The target was a bacterial aldo/keto reductase.

Target sequence: MDKMKRLSNGIEMPRLGLGVWRVEEQDARNSVRWAIEAGYQLIDTAAIYKNEKGVGEGIRQSGIQREKLFVTTKLWNADQGYDSAHQAFNDSLERLGLETVDLYLIHWPVEGKFKDSWRAMEEIYESGRAKAIGVSNFHKHHIEELLTTAKIKPMVNQIELHPTLTQVDL

Starting minibinder: QEEEELSEEIEEEIEEIASEYPPEHREAIKEALREIPREDPDIDFSLIGPLVIPNGRLVYHASLIL

Modelled complex:
């Protein structure tokens, strides 16, 4: 249980996960399959990584039961807006070959658009096709602005961490 | 600029999380975990990574639970 963290809606999210940023499509397939076989339960991707199809293939090749895997993907900046966010989500599910994701994130707070994107996110959440919804790279003032219109509070804010150590130091 | 202070409890958590990684990655992971904002010292998160190693640099993401 110390390996799972509970979101505000009661869904459990694994404490450790694999990200596939800057991993090419066929490498994403292999990386995902190997990670699942090694015991990872969370896979994090995004539409902009352009590897969701490979991620989905890796999941299927692993043979893992879907309910044992936590999958995250993200809405890219160019797709922000109410109608476009709905379309982008459907496209992500299609590329992944999944009926649901566990977490769907707004990737960046695009000015003038992220509140309309959030309306779509709320409908996607209510449909059950994303088990949780959140944001990424939101600063405090972005979250405060979002909350003026949101019916559902974002459950996650994903940030980037950049340690100064390098592979050479390892 | 003043840095956020870390309590002994937070440092113990960081050591515990880092111990789940191979020894060669532990210092980078601890440094990354110290970057997490601690206005709420009990903040929960998932750690995702390493994601990118361009020129040997490591990147992690943290999904902070709100």
């Amino acid at each position: 249980m110390d390996k799972m963290k509970r979101l505000s809606n009661g869904i459990e999210m694994p404490r450790l996960g694999l990200g596939v940023w800057r991993v090419e499509e066929q490498d994403a397939r292999n990386s995902v399959r190997w990670a699942i076989e090694a015991g990872y339960q969370l896979i994090d991707t995004a539409a902009i990584y352009k590897n969701e199809k490979g991620v989905g293939e890796g999941i299927r090749q692993s043979g893992i039961q879907r309910e044992k895997l936590f999958v995250t993907t993200k809405l890219w900046n160019a797709d922000q807006g109410y109608d476009s966010a709905h379309q982008a989500f459907n496209d992500s599910l299609e590329r992944l070959g999944l009926e649901t994701v566990d977490l769907y994130l707004i990737h960046w707070p695009v000015e003038g658009k992220f509140k309309d994107s959030w309306r779509a996110m709320e409908e996607i959440y209510e449909s059950g096709r994303a088990k949780a919804i959140g944001v990424s790279n939101f600063h405090k003032h972005h979250i405060e602005e979002l909350l003026t219109t949101a019916k559902i509070k974002p459950m996650v804010n994903q940030i980037e961490l950049h340690p100064t150590l390098t592979q050479v130091d390892l | 600029q003043e840095e956020e202070e870390l309590s002994e409890e937070i440092e113990e958590e960081i050591e515990e999380i880092a111990s789940e990684y191979p020894p060669e990655h532990r210092e980078a992971i601890k440094e990354a975990l110290r970057e997490i904002p601690r206005e709420d010292p009990d903040i929960d998160f998932s750690l995702i990574g390493p994601l990118v190693i361009p020129n040997g640099r490591l990147v992690y993401h943290a999904s902070l639970i709100l």

Every binding outcome here is a prediction drawn from computed structures of the complex, and none was measured.

The first design made the edit S46T in the binder's first strand, and it was predicted to be neutral. Ser46 had rested against the target's Met13 and Arg15 and hydrogen-bonded to the backbone of Pro14. Threonine lost that bond but lay against all three residues and Lys5, so added packing may have made up the difference. The starting design remained the baseline.

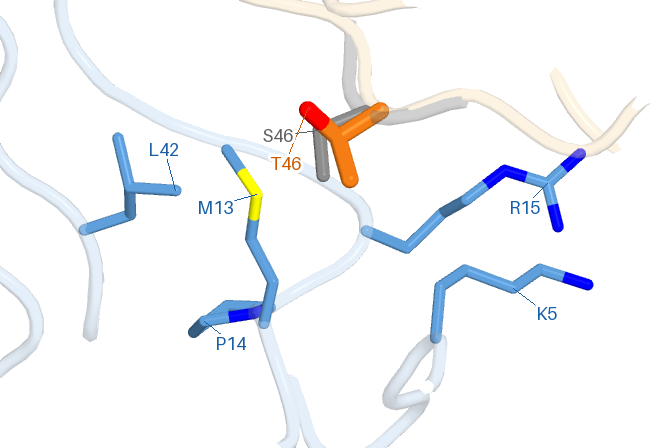
S46T near the target's Lys5, Met13, Pro14 and Arg15, with the old side chain gray, the new one orange and target residues blue. Dashes in these pictures mark polar contacts in a single prediction; the text follows the consensus of the predictions, so the two can differ.

With S46D, the predicted effect was strongly negative. No reliable binding mode emerged, so the cause can only be inferred. Unlike serine or threonine, aspartate cannot donate a side-chain hydrogen bond, and its charge may have been uncomfortable beside the target's Met13 and Pro14, even with Arg15 nearby.

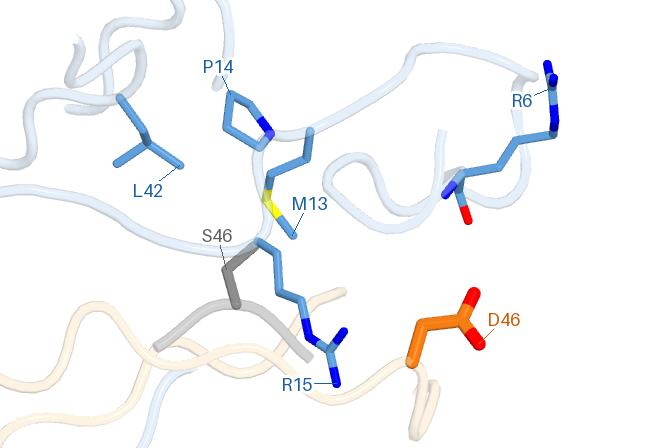
S46D laid onto the earlier pose, near the target's Arg6, Met13, Pro14 and Arg15.

A62E, in the second strand, was expected to give a much weaker binder. Ala62 had paired its backbone with the target's Ile159 and tucked its methyl group against Leu161. The variant could not be placed with confidence, plausibly because a long, charged side chain was being forced between hydrophobic residues.

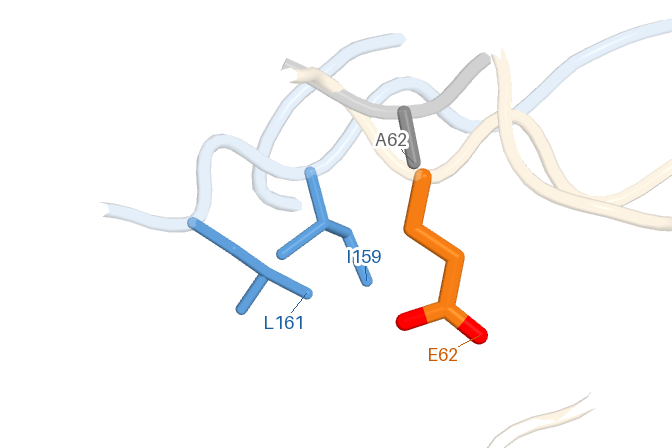
A62E with the target's Ile159 and Leu161.

In the second helix, A32R was predicted to be deleterious. Alanine had sat against the target's Leu161 and Pro163, whereas arginine only grazed them, and the binder's Glu31 lost its hold on Pro163 and Thr164. The first strand gained contacts, but the bulky, charged residue probably kept the helix from seating closely.

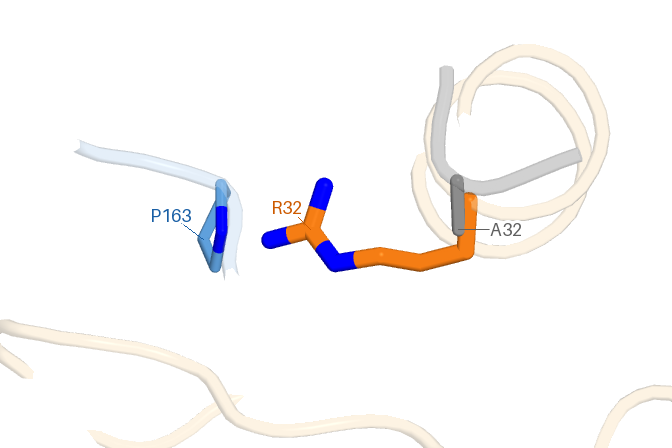
A32R near the target's Pro163, with the old binder laid onto the new pose.

The predicted effect of P37I was negative. Pro37 had touched the target's Ile159, and although isoleucine is also nonpolar, the modelled complex became uncertain. Proline's compact ring or its constraint on the backbone may have mattered more than hydrophobicity.

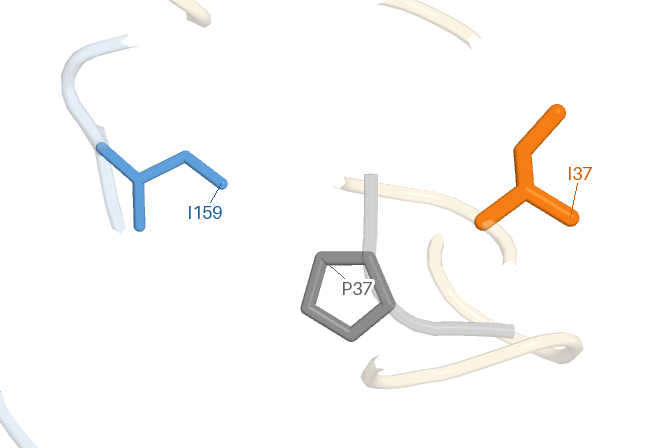
P37I laid onto the earlier pose, beside the target's Ile159.

The design carrying E35Y was expected to be a weaker binder. Glu35 had leaned on the target's Leu161 and His162 and hydrogen-bonded to the His162 backbone. Tyrosine lay against His162 and Pro163 without that bond, and the binder's Glu31 came away from Pro163 and Thr164. The ring apparently did not repay the polar contacts it cost.

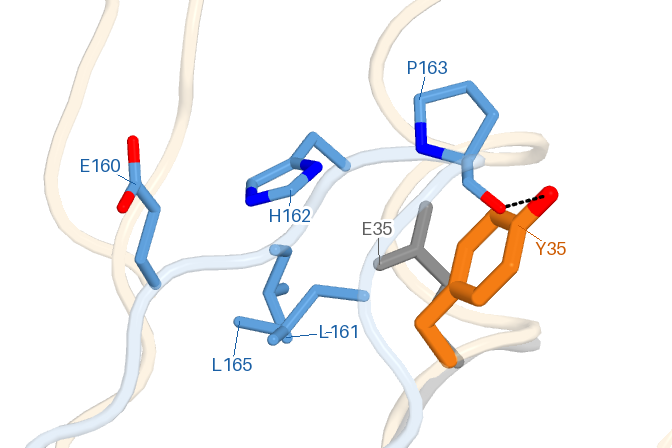
E35Y beside the target's Leu161, His162 and Pro163.

One residue along, I36Y was predicted to be deleterious. Ile36 had made a simple aliphatic contact with the target's Leu161. Tyrosine left no dependable pose to inspect, though a large ring with a polar tip may have suited that spot poorly.

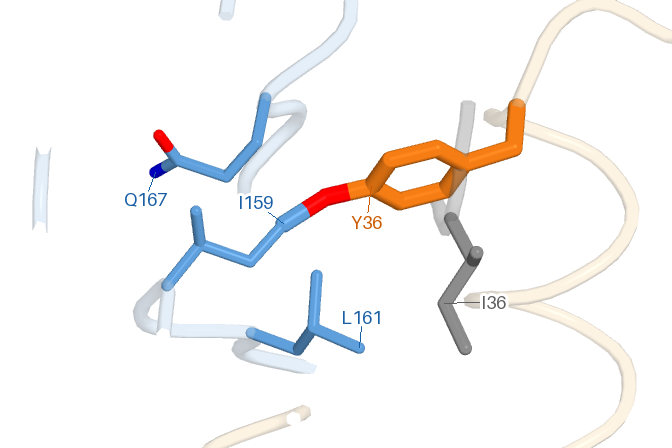
I36Y with the target's Ile159, Leu161 and Gln167.

E24S, early in the same helix, had a negative predicted effect. Glu24 had only brushed the target's Leu170, and the serine variant had no well-defined placement. The contacts did not explain this result.

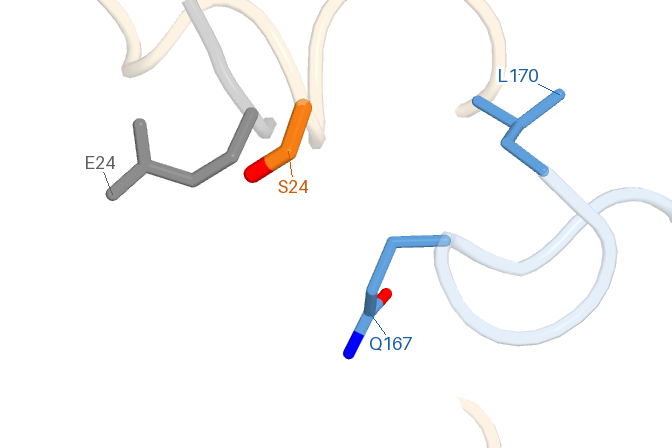
E24S near the target's Gln167 and Leu170.

The next design combined I48S and Y60L, and was expected to be a stronger binder. In the first strand, Ile48 had touched the target's Gly17, Leu42 and Asp44, while serine kept only Gly17. In the second, leucine preserved Tyr60's backbone bond to the target's Leu161 but not its contact with Pro163.

Around them, the binder's Gly49 gained a backbone bond to the target's Gly19, Leu47 reached the target's Leu16, and Leu51 moved from Gly19 and Trp21 to Tyr40. Smaller side chains may have let the strands settle better, although neither edit could be credited separately. Both entered the baseline.

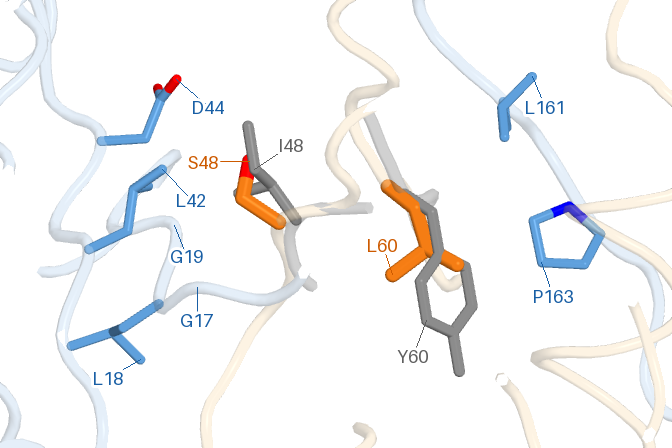
I48S and Y60L with the target's Gly17, Leu42, Asp44, Leu161 and Pro163.

On this baseline I36Y was tried again, and its predicted effect was negative. Tyrosine now lay against the target's Ile159 as well as Leu161, but the binder's Leu47 lost touch with the target's Leu16. Since both backgrounds favored isoleucine, the ring may have disturbed the fit more than its extra surface helped.

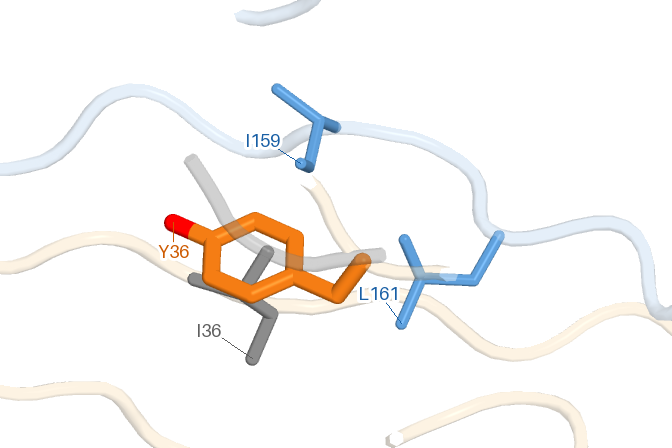
I36Y against the target's Ile159 and Leu161.

V59T, in the loop leading into the second strand, was predicted to be beneficial. Valine had sat against the target's Trp21 and His162. Threonine kept those contacts, reached Glu160 and hydrogen-bonded to His162. Swapping a methyl for a hydroxyl preserves the branched shape, and it probably suited this partly polar site. The edit was carried forward.

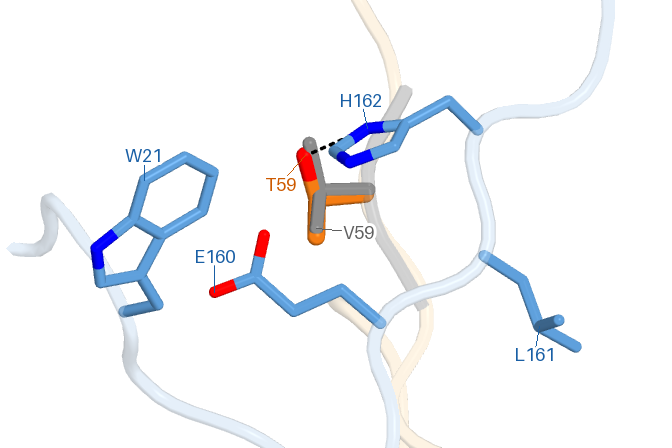
V59T among the target's Trp21, Glu160 and His162.

With L60F, the design was expected to be a far weaker binder. Leu60 by now touched the target's Pro163 as well as pairing with Leu161, and phenylalanine did the same. The differences lay elsewhere: the binder's Glu31 gained contacts around Pro163, while Glu13 and Glu16 in the first helix lost salt bridges to the target's Lys5 and Arg15, respectively. The ring may have shifted the whole binder, a reading consistent with the earlier design that removed tyrosine here.

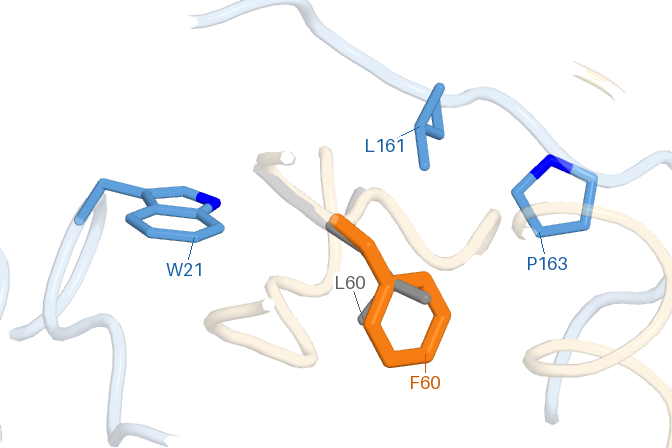
L60F with the target's Trp21, Leu161 and Pro163.

L58F left predicted binding essentially unchanged. Like leucine, phenylalanine covered the target's Pro163 and Leu165, and it added a backbone bond to Pro163. Gains elsewhere came with losses, including the binder's Ile29 against Pro163. This loop position seemed to have room for either hydrophobe, and leucine stayed.

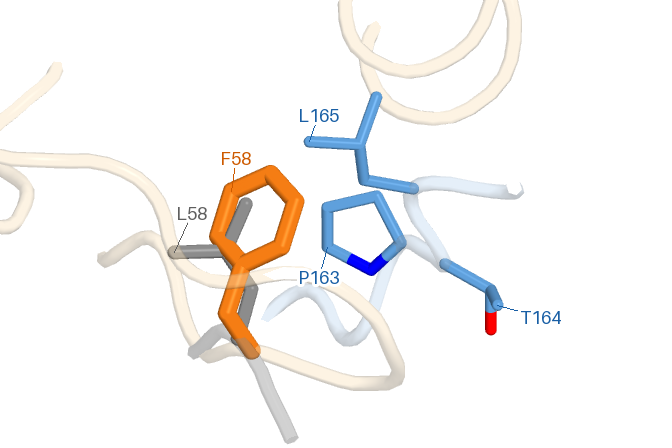
L58F beside the target's Pro163, Thr164 and Leu165.

In the loop after the first strand, L51E was predicted to be neutral. Leu51 had been lying against the target's Ser31 and Trp34. Glutamate instead sat on Gly19 and Trp21 and hydrogen-bonded to the backbone of Val20 and Trp21. Those bonds may have offset the loss of salt bridges from the binder's Glu13 and Glu16. The edit was not kept.

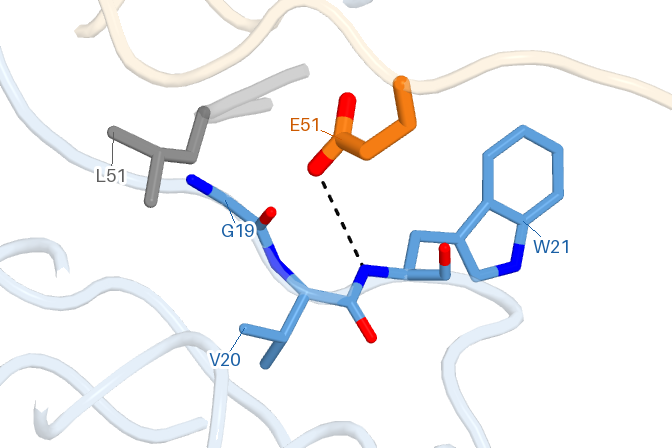
L51E near the target's Gly19, Val20 and Trp21, with the old binder laid onto the new pose.

The charge reversal E39K, in the second helix, had a strongly positive predicted effect. Glu39 had formed a salt bridge with the target's Lys140, yet lysine found no lasting partner. The binder's Tyr21 regained the target's Leu16, while Ile36 left Leu161 and Leu51 left Trp34. These contacts did not account for so large a gain. Perhaps the old bridge had favored a poorer arrangement, or lysine eased repulsion within a very acidic binder. This design became the baseline.

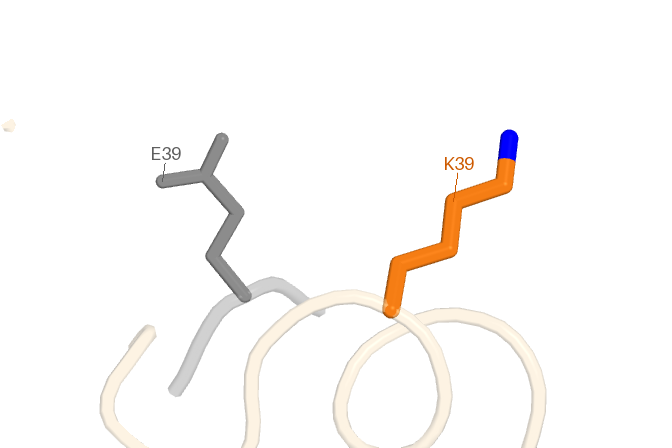
E39K with the old binder laid onto the new pose and no target residue close enough to draw.

Together, E16A and E20Q in the first helix made no appreciable difference to the prediction. Glu16 had formed salt bridges with the target's Lys3 and Arg15, whereas alanine scarcely reached Arg15. Gln20 lay on the target's Leu16 just as Glu20 had. These charges appeared dispensable, unless the edits cancelled each other, and the baseline stood.

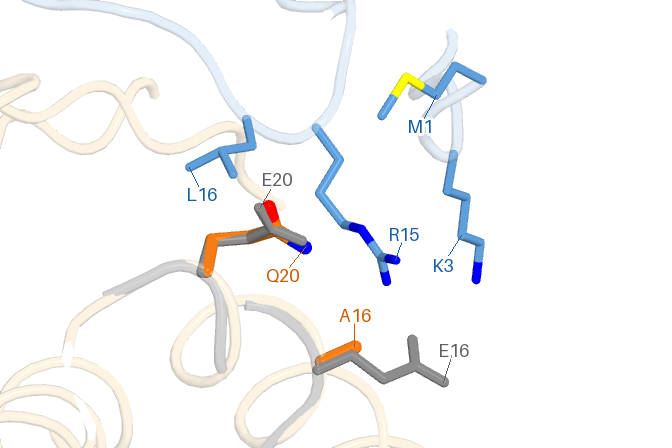
E16A and E20Q near the target's Met1, Lys3, Arg15 and Leu16.

L33M was predicted to be neutral. Both leucine and methionine at this second-helix position only skimmed the target's Leu161, although the binder's Ile36 recovered its contact there. A conservative swap at the margin of the interface probably had little to alter, and it was not adopted.

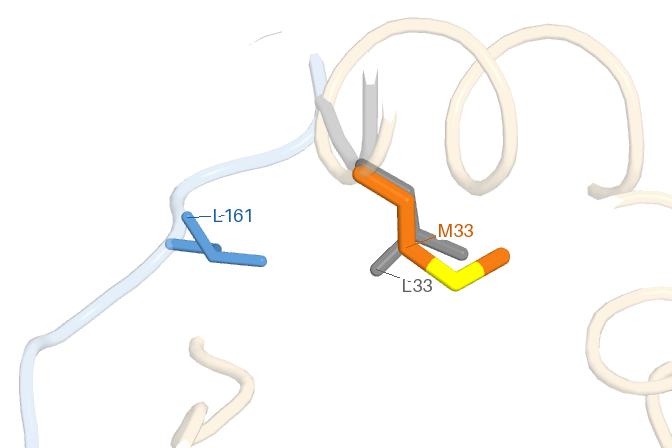
L33M near the target's Leu161.

L47M, in the first strand, was expected to produce a weaker binder. Methionine retained the backbone bonds to the target's Arg15 and Gly17 but lost leucine's contact with Leu16. The binder's Tyr21 also left Leu16, and Leu51 and His61 came off the target's Ser31 and Trp21. Branched leucine likely organized this small hydrophobic cluster better than a flexible, unbranched chain.

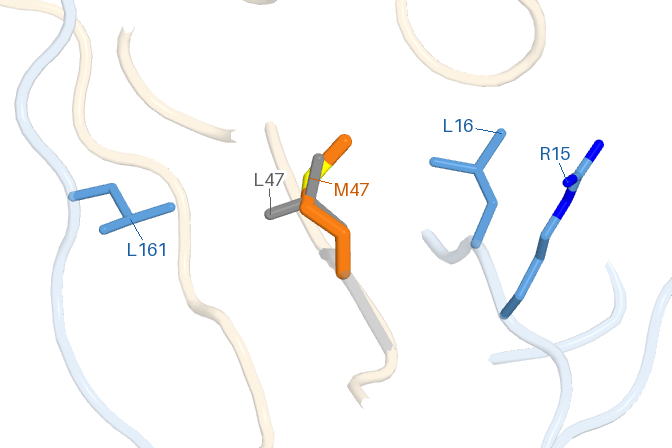
L47M with the target's Arg15, Leu16 and Leu161.

For L51F paired with L64M, the predicted effect was strongly negative. Phe51 moved from the target's Ser31 and Tyr40 to Gly19 and Trp21, without the hydrogen bonds glutamate had made there. Met64 matched leucine, pairing with the target's Asn157 and touching Ile159. The binder's second helix gained contacts around Pro163, but Glu13 lost its salt bridges to the target's Lys5 and Arg15. A shift of the whole binder was plausible, though neither edit could be blamed alone.

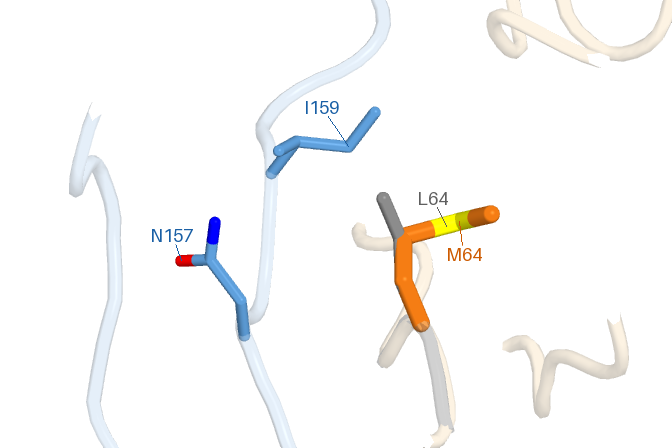
L64M beside the target's Asn157 and Ile159.

The best design overall carried E39K, I48S, V59T and Y60L. It had a confidently modelled interface and was expected to be a much stronger binder than the starting design.

Final sequence: QEEEELSEEIEEEIEEIASEYPPEHREAIKEALREIPRKDPDIDFSLSGPLVIPNGRLTLHASLIL

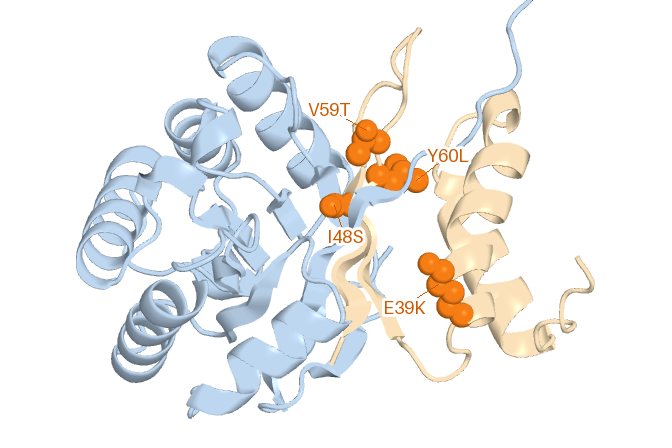
The final complex, with the target pale blue, the binder pale orange and side chains that differ from the start as orange spheres.

The predictions favored a binder that paired backbones with two stretches of the target. Binder residues 47 and 49 ran along the target's Arg15 to Gly19, and residues 60, 62, 64 and 66 along Leu161 back to Met155. On the first strand, the preferred side chains were a small uncharged one at 46 and leucine at 47 against the target's Leu16. Serine at 48 was favored together with leucine at 60. Around the second strand, the models liked a hydrophobe at 58, threonine at 59 for the target's His162, and alanine at 62.

In the binder's helices, the predictions preferred Ala32, Ile36 and Pro37 to the larger replacements tried, and kept Glu24 and Glu35. Lysine was strongly favored at 39, for reasons the contacts left open. Glu13 bridged to the target's Lys5 and Arg15, although losing those bridges was not always costly. The changes to avoid were acidic residues at 46 and 62, arginine at 32, methionine at 47, aromatic rings at 35, 36 and 60, and phenylalanine at 51 combined with methionine at 64.